# Binder substitutions against a flavodoxin-like protein

The target is a flavodoxin-like domain-containing protein from Bacillota.

Target sequence: MKTLIVYFSWSNNTKNLVEEINKKLHYDVIRIEKEHPYSSDYNQCAYVEAKEEVEKHIHPQIKELKVDVNNYDRILLFFPIWWYTFPMPVGTFIEQIKNYQGQVALFENSYTNDVQYVKNSIEDFKSIAPSIKVENGLFNKTVEDHIKFITDKKY

Starting binder sequence: MKNLSEEEKRKRREEAAKEFASAKEKLKRDLKRNGIEYSEKTEKFLAIMREIFLNKSENGEAPDNPPD

In silico complex, binder last:
Amino acid sequence: MKTLIVYFSWSNNTKNLVEEINKKLHYDVIRIEKEHPYSSDYNQCAYVEAKEEVEKHIHPQIKELKVDVNNYDRILLFFPIWWYTFPMPVGTFIEQIKNYQGQVALFENSYTNDVQYVKNSIEDFKSIAPSIKVENGLFNKTVEDHIKFITDKKY
Amino acid sequence: MKNLSEEEKRKRREEAAKEFASAKEKLKRDLKRNGIEYSEKTEKFLAIMREIFLNKSENGEAPDNPPD
């Protein structure tokens, strides 16, 4: 079984998490990158640009993916929770892979700890790509928890 | 949402305040670590967000978190 890590990160919190996990796991990794980047100003990004995208259900253009996801049997998808769900560039990624035949597991982080965010994310995923086998991975866990969980699940 | 007792609302609000304070400190740390400014404007928005967070938590609703 061949596994791909895909992540979105703006402030690099999720990027840093993925890098630490992958020191042990050594999977291929790609980053979801918005074609027209968010502002580097936190208030403009979070409270204007990202909020508008969520409210208007806008899936912004992302840069061409560096791999063909169909070469992988599993995707481990990592993202922060933005405004109750995944960031909208992740929505664009999900649209682009909507016919993917492998499995997807969702790995999420947030500064606050409400399981409703995880429920929203997987429901929104299924709304975009109802034919993909998607499951919950971990929410708000440590690097060590991720390594153990992913190893035990034999991703 | 069902109406909660005033005691339940007060308890939820108190716990939410602690959670939001922790979330805010994590955000400050992460912005600093990544070279992103934590401005006076950021402080003002988080104060507004805190009050919304407390009110939603008090009423048993899923509150907003500060985005990462």
């Amino acid at each position: 079984m061949k596994t791909l890590i895909v992540y979105f990160s703006w402030s690099n919190n999720t990027k840093n998490l993925v890098e630490e996990i992958n020191k042990k796991l050594h999977y291929d990794v790609i980053r979801i990158e918005k074609e027209h980047p968010y502002s580097s100003d936190y208030n403009q990004c979070a409270y204007v640009e990202a909020k508008e995208e969520v409210e208007k259900h806008i899936h912004p253009q992302i840069k061409e993916l560096k791999v063909d996801v169909n070469n992988y049997d599993r995707i481990l998808l990592f993202f922060p929770i933005w405004w109750y769900t995944f960031p909208m560039p992740v929505g664009t990624f999900i649209e682009q892979i909507k016919n993917y035949q492998g499995q997807v597991a969702l790995f999420e982080n947030s500064y606050t700890n409400d399981v409703q965010y995880v429920k929203n994310s997987i429901e929104d995923f299924k709304s975009i790509a109802p034919s993909i086998k998607v499951e919950n991975g971990l929410f708000n866990k440590t690097v060590e928890d991720h390594i153990k969980f992913i190893t035990d699940k034999k991703y | 949402m069902k109406n909660l007792s005033e005691e339940e609302k007060r308890k939820r609000r108190e716990e939410a305040a602690k959670e939001f304070a922790s979330a805010k400190e994590k955000l400050k740390r992460d912005l600093k670590r990544n070279g992103i400014e934590y401005s006076e404007k950021t402080e003002k928005f988080l104060a507004i967000m805190r009050e919304i967070f407390l009110n939603k938590s008090e009423n048993g609703e899923a509150p907003d978190n500060p985005p990462d």

All structures and outcomes here are computed predictions, not measurements.

## The binder's tail and helices

Candidate 1. In the starting binder, the first template, Asn55 has no steady target contact and Ala62, in the tail loop, rests against target Gln116. What does Asn55Glu + Ala62Thr do?

Prediction: The pair is predicted to improve binding greatly and becomes the template. Glu55 still has no steady partner, while Thr62 touches target Tyr84, Gln116 and Tyr117. The larger threonine plausibly fills this patch better, although neither substitution is tested alone.

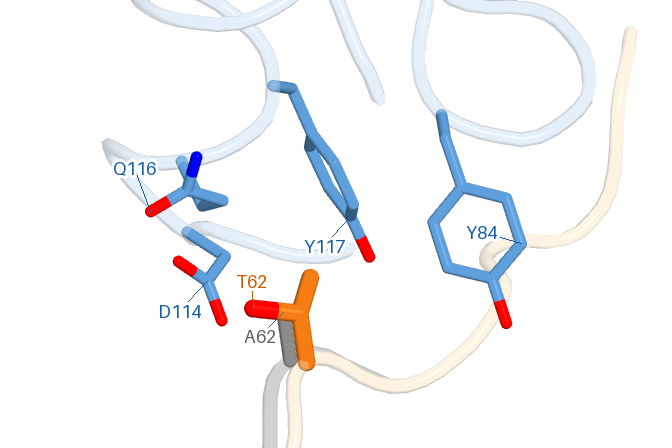
Ala62Thr beside target Tyr84, Gln116 and Tyr117, with the old side chain gray, the new one orange and target residues blue. The close-ups each come from a single predicted structure, whose polar contacts are dashed; the text counts only contacts that most of the models share.

Candidate 2. Binder Leu27, in helix 1, lies against target Tyr42 and Tyr111. Asp64, in the tail, touches target Trp83 and hydrogen-bonds to target Tyr84. How does Leu27Gln + Asp64Pro fare?

Prediction: Predicted binding is about the same, so the template stays. Gln27 adds a hydrogen bond to target Tyr42, and Pro64 rests against target Trp83 and Tyr84, but binder positions 64 and 56 lose their bonds to that Tyr84. Gains and losses may cancel.

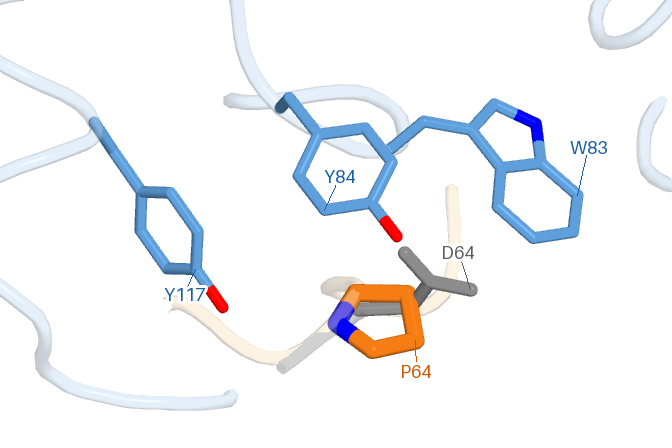
Asp64Pro with target Trp83, Tyr84 and Tyr117.

Candidate 3. Binder Glu19, in helix 1, touches target Thr112 and hydrogen-bonds to the backbone of target Asn113. Met49, in helix 2, meets target Tyr47 and Trp83. What follows from Glu19Lys + Met49Leu?

Prediction: This candidate is predicted to impair binding severely and is dropped. Lys19 has no steady contact, and Leu49 only grazes target Trp83. A lysine side chain cannot accept a hydrogen bond as glutamate can, which may loosen helix 1, though the shorter leucine could contribute.

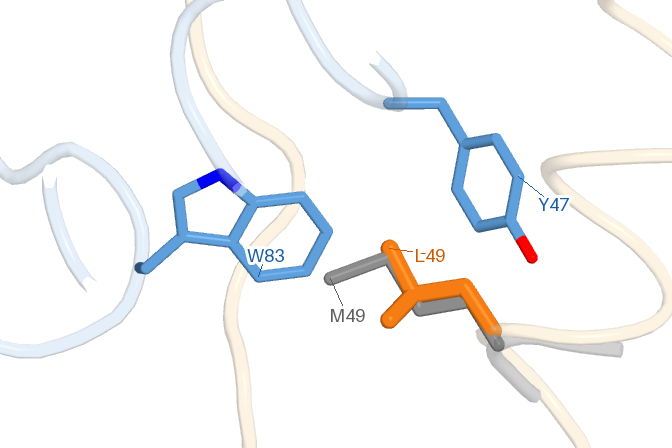
Met49Leu with target Tyr47 and Trp83.

## The helices around target Tyr42 and Asn43

Candidate 4. Binder Leu31, in helix 1, contacts target Tyr42, and Phe45, in helix 2, contacts target Asn43 and Tyr47. What happens with Leu31Phe + Phe45Asn?

Prediction: Together they are predicted to improve binding, and both enter the template. Phe31 keeps the contact with target Tyr42, while Asn45 hydrogen-bonds to target Asn43 and still touches target Tyr47. Pairing ring with ring, amide with amide, or both could explain the gain.

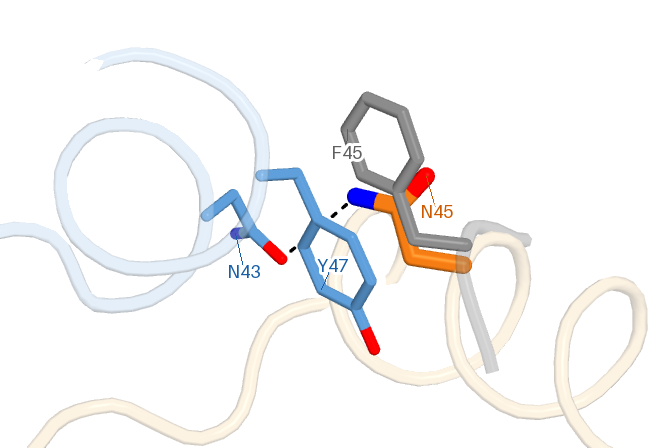
Phe45Asn with target Asn43 and Tyr47.

Candidate 5. Binder Thr42, in helix 2, sits against target Tyr42 and hydrogen-bonds to target Asn43 through both side chain and backbone. What does Thr42His do?

Prediction: Histidine is predicted to impair binding severely, so threonine stays. His42 touches the same target residues and still bonds through its side chain, but the backbone bond disappears. The bulky ring probably keeps the helix from seating closely.

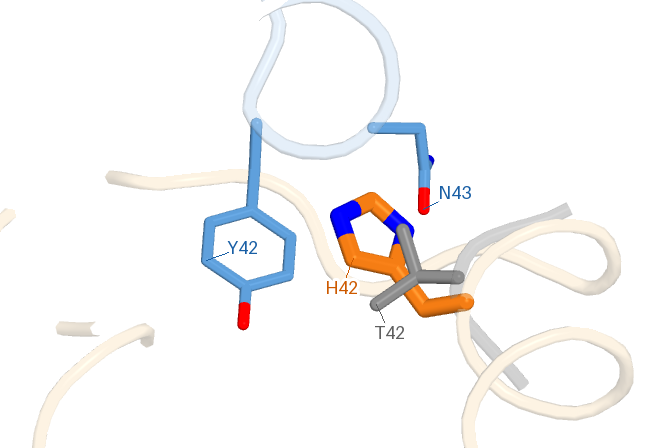
Thr42His with target Tyr42 and Asn43.

Candidate 6. Binder Thr42 and Asn45 both hydrogen-bond to target Asn43. How does Thr42Leu + Asn45Phe compare?

Prediction: The pair is predicted to impair binding greatly and is set aside. Both new side chains touch target Asn43 without hydrogen-bonding to it, and binder Ser39 loses its bond there too. Surrounding an amide with nonpolar groups is likely costly, and candidate 5 suggests that bulk at position 42 adds to the cost.

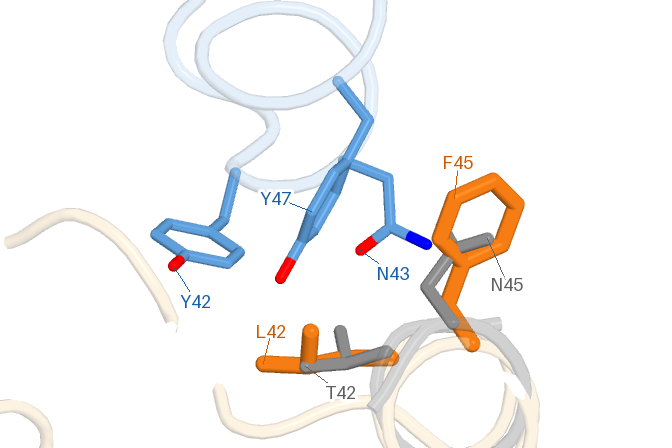
Thr42Leu + Asn45Phe with target Tyr42, Asn43 and Tyr47.

## The tail around target Trp82 and Trp83

Candidate 7. The binder's terminal Asp68 hydrogen-bonds to target Asn13 and Asn109, bonds through its backbone to target Trp82, and touches target Tyr111. What does Asp68Ser change?

Prediction: Little changes in predicted binding, and the template stands. Ser68 trades those bonds for one from its backbone to target Ser11 and stays against target Tyr111. The chain end seems able to use alternative polar partners.

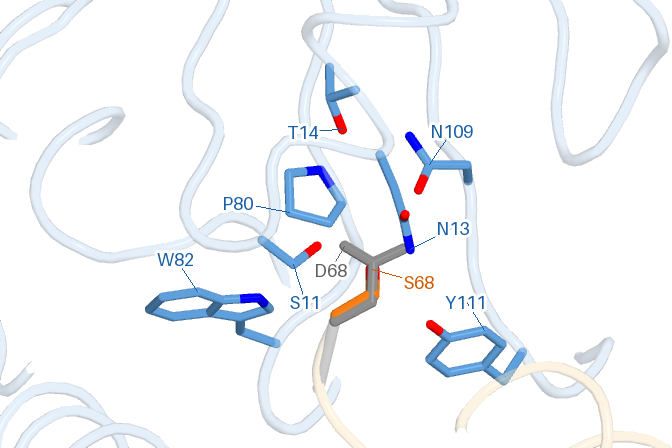
Asp68Ser with target Ser11, Asn13, Trp82, Asn109 and Tyr111.

Candidate 8. Binder Lys26, in helix 1, leans on target Tyr111. Pro67, in the tail, nestles among target Ala46, Trp82 and Trp83, its backbone hydrogen-bonded to target Tyr42. What comes of Lys26Met + Pro67Glu?

Prediction: The combination is predicted to impair binding and is not kept. Met26 retains the contact with target Tyr111, but Glu67 has no steady partner. A charged carboxylate is probably a poor match for this largely nonpolar pocket.

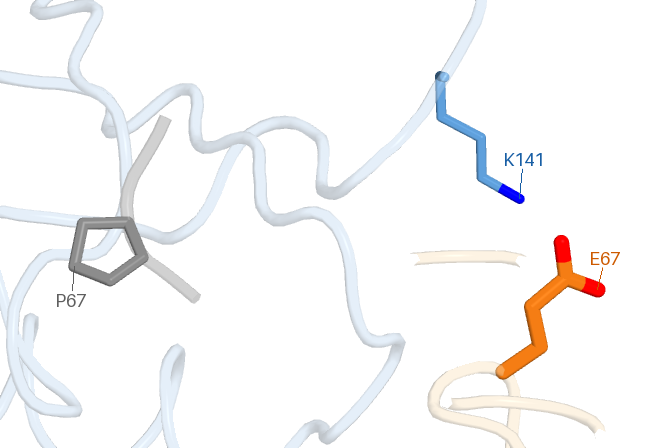
Pro67Glu with target Lys141, the old binder overlaid on the new pose.

Candidate 9. Binder Leu27 now touches only target Tyr111, while Asp68 bonds to target Asn13, Trp82 and Asn109. How does Leu27Lys + Asp68Pro fare?

Prediction: These substitutions are predicted to impair binding, so the template stays. Lys27 gains a hydrogen bond to target Tyr42, whereas Pro68 merely touches target Pro80. Rigid proline, lacking a backbone NH and a polar side chain, may suit this site poorly, though the new charge at 27 could also matter.

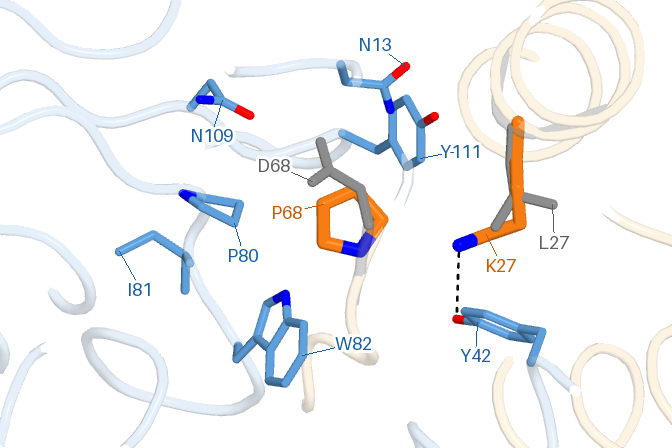
Leu27Lys + Asp68Pro with target Asn13, Tyr42, Pro80, Trp82 and Tyr111.

Candidate 10. Binder Phe53, in helix 2, rests on target Thr112, and Pro67 occupies the pocket of target Ala46, Trp82 and Trp83. What does Phe53Gln + Pro67Leu do?

Prediction: It is predicted to impair binding severely and is discarded. Gln53 makes no steady contact, and binder Glu19 also leaves target Thr112. Leu67 remains in the pocket but loses target Trp83 and the backbone bond to target Tyr42. Either site could account for the drop.

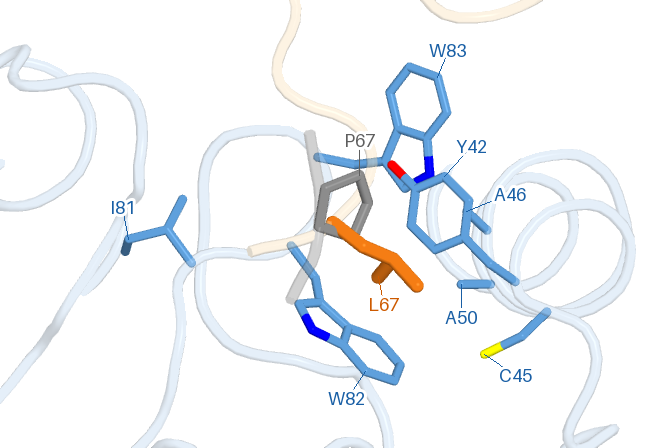
Pro67Leu with target Tyr42, Cys45, Ala46, Trp82 and Trp83.

Candidate 11. Binder Asp68 offers a carboxylate to target Asn13 and Asn109. What happens with Asp68Asn?

Prediction: Binding is predicted to stay about level, and aspartate remains. Asn68 keeps the bonds to target Trp82 and Asn109, loses the one to target Asn13, and reaches target Pro80. The side chain's charge appears dispensable.

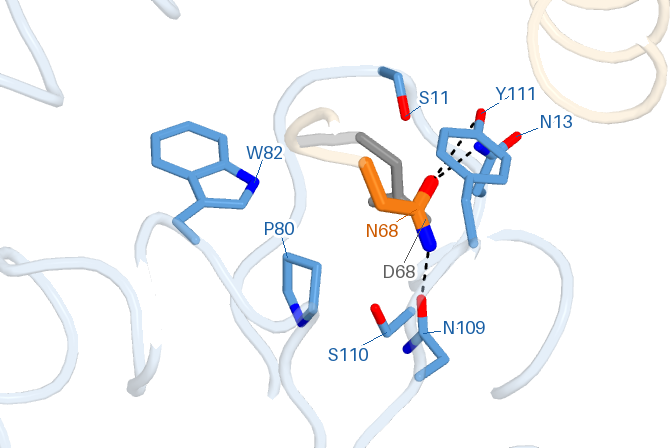
Asp68Asn with target Asn13, Pro80, Trp82, Asn109 and Tyr111.

Candidate 12. Binder Asp64 touches target Trp83 and hydrogen-bonds to target Tyr84. What does Asp64Pro do by itself?

Prediction: Proline is predicted to improve binding and joins the template. It lies against both aromatic residues, and binder Asn65 gains contacts with target Ile81 and Tyr117, although positions 56 and 64 no longer bond to target Tyr84. A stiffer tail may fit better. In candidate 2, Leu27Gln or the different template may have hidden this benefit.

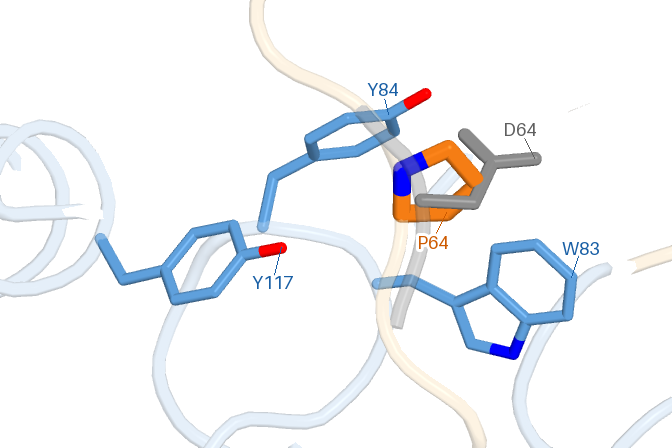
Asp64Pro beside target Trp83, Tyr84 and Tyr117.

## Helix 2 along target Asn43 and Tyr47

Candidate 13. Binder Asn45 bonds to target Asn43 and touches target Tyr47, while Met49 spans target Tyr47 and Trp83. How does Asn45Ser + Met49Leu compare?

Prediction: No clear change in binding is predicted, and neither is adopted. Both new residues preserve those contacts. Serine's hydroxyl can apparently stand in for the amide at position 45.

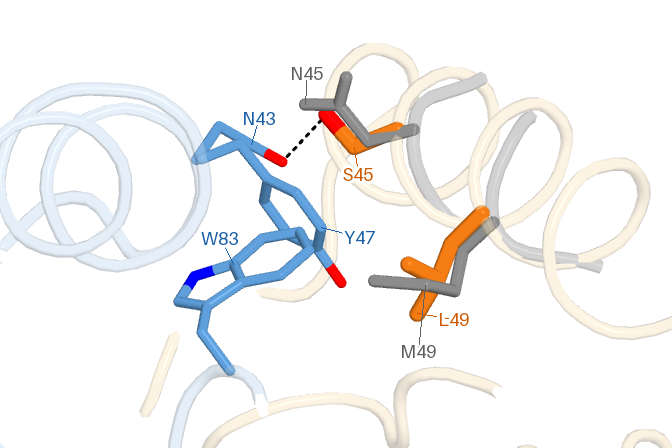
Asn45Ser + Met49Leu with target Asn43, Tyr47 and Trp83.

Candidate 14. Binder Lys41, early in helix 2, lies against target Asn43. What follows from Lys41Glu?

Prediction: Predicted binding holds steady, as does the template. Glu41 keeps the contact despite sitting near the like charge of target Asp41. The contact may depend more on the side chain's carbon stem than on its charge.

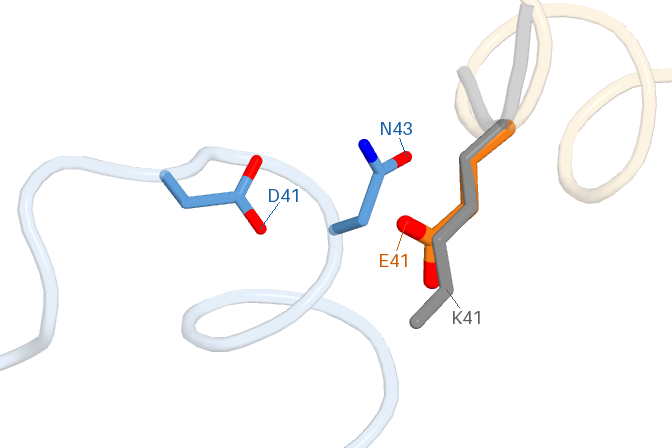
Lys41Glu with target Asp41 and Asn43.

Candidate 15. Binder Met49 contacts target Tyr47 and Trp83. What does Met49Leu do alone?

Prediction: Leucine is predicted to leave binding much the same and is not carried forward. It keeps only the contact with target Trp83, which seems sufficient. This points to Glu19Lys as the likelier cause of candidate 3's decline, although the templates differ.

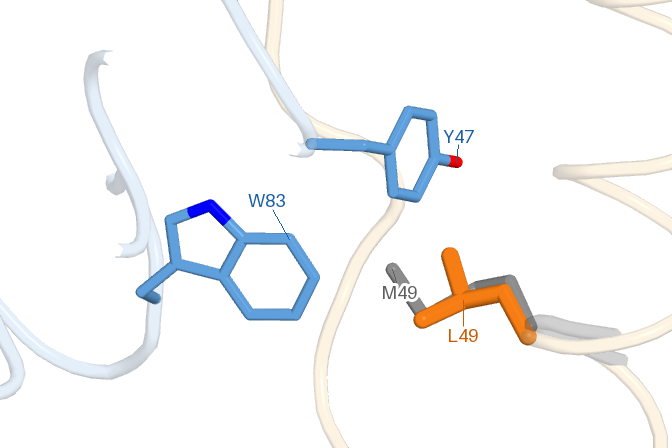
Met49Leu beside target Tyr47 and Trp83.

## Helix 1 and the tail

Candidate 16. Binder Leu27 touches target Tyr111, and Asn65, in the tail, hydrogen-bonds with target Ile81, Ser110 and Tyr117. What comes of Leu27Gln + Asn65Gly?

Prediction: Binding is expected to be similar, so the template stays. Gly65 loses those bonds and only brushes target Thr112 and Tyr117. New hydrogen bonds from Gln27 to target Tyr42 and from binder Asp68 to target Ser11 may compensate, but the contacts do not fully explain the tolerance.

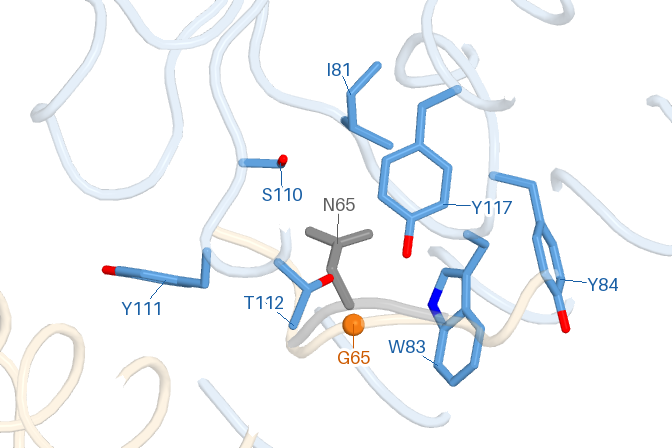
Asn65Gly with target Ile81, Ser110, Thr112 and Tyr117.

Candidate 17. Binder Arg33, in helix 1, only skims target Asn16. What does Arg33His do?

Prediction: Predicted binding hardly moves, and arginine stays. His33 makes the same glancing contact, suggesting that this position contributes little in this template.

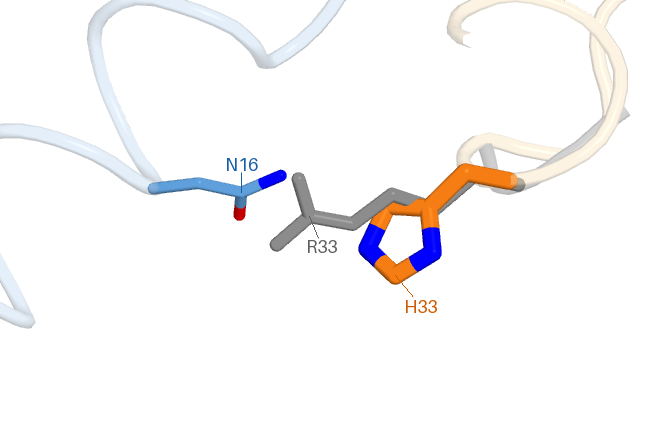
Arg33His with target Asn16.

Candidate 18. Binder Thr62 touches target Tyr84, Gln116 and Tyr117, and Pro67 sits among target Ala46, Trp82 and Trp83. How does Thr62Ile + Pro67Met fare?

Prediction: The pair is predicted to leave binding about unchanged and is not adopted. Ile62 exchanges target Tyr117 for target Asp114 and bonds through its backbone to target Tyr84. Met67 leaves target Trp83 but reaches target Cys45 and Ala50 and keeps the backbone bond to target Tyr42. The pocket seems to accept another nonpolar residue, at least alongside Ile62.

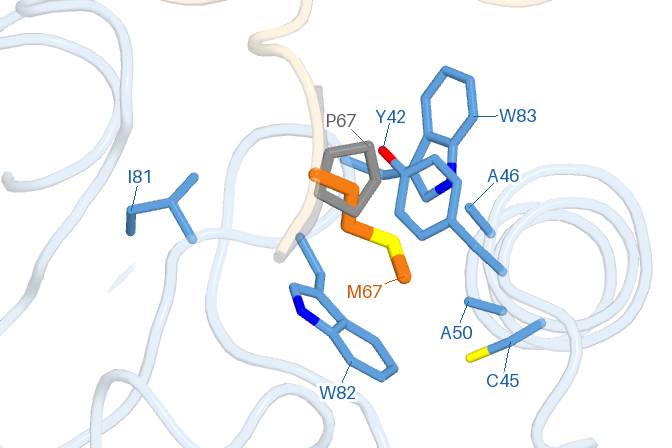
Pro67Met with target Tyr42, Cys45, Ala46, Ala50 and Trp82.

## The whole interface

Candidate 12 is the best design overall. It carries Leu31Phe + Phe45Asn + Asn55Glu + Ala62Thr + Asp64Pro, which together are predicted to improve binding greatly over the start.

Final binder sequence: MKNLSEEEKRKRREEAAKEFASAKEKLKRDFKRNGIEYSEKTEKNLAIMREIFLEKSENGETPPNPPD

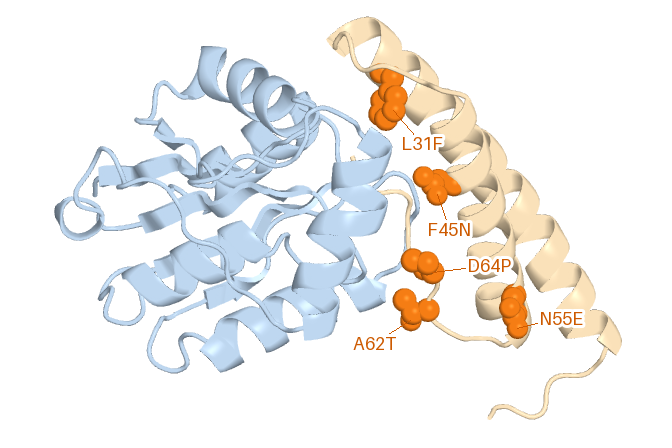
The final complex, with the target pale blue, the binder pale orange and side chains that differ from the start as orange spheres.

Around target Asn43, the predictions favor compact polar binder residues: threonine at 42 and asparagine or serine at 45. Nonpolar side chains suit the target's aromatics, with binder Phe31 on target Tyr42 and methionine or leucine at 49 on target Trp83. Binder Glu19 and Phe53 appear worth keeping beside target Thr112, although each is changed only in a pair.

In the binder's tail, the predictions favor threonine or isoleucine at 62, proline at 64, proline or perhaps methionine at 67, and a small polar residue at 68. Binder positions 33 and 41 tolerate the substitutions tried. The clearest thing to avoid is bulk at binder position 42; paired substitutions also caution against lysine at 19, glutamine at 53, glutamate or leucine at 67, and proline at 68.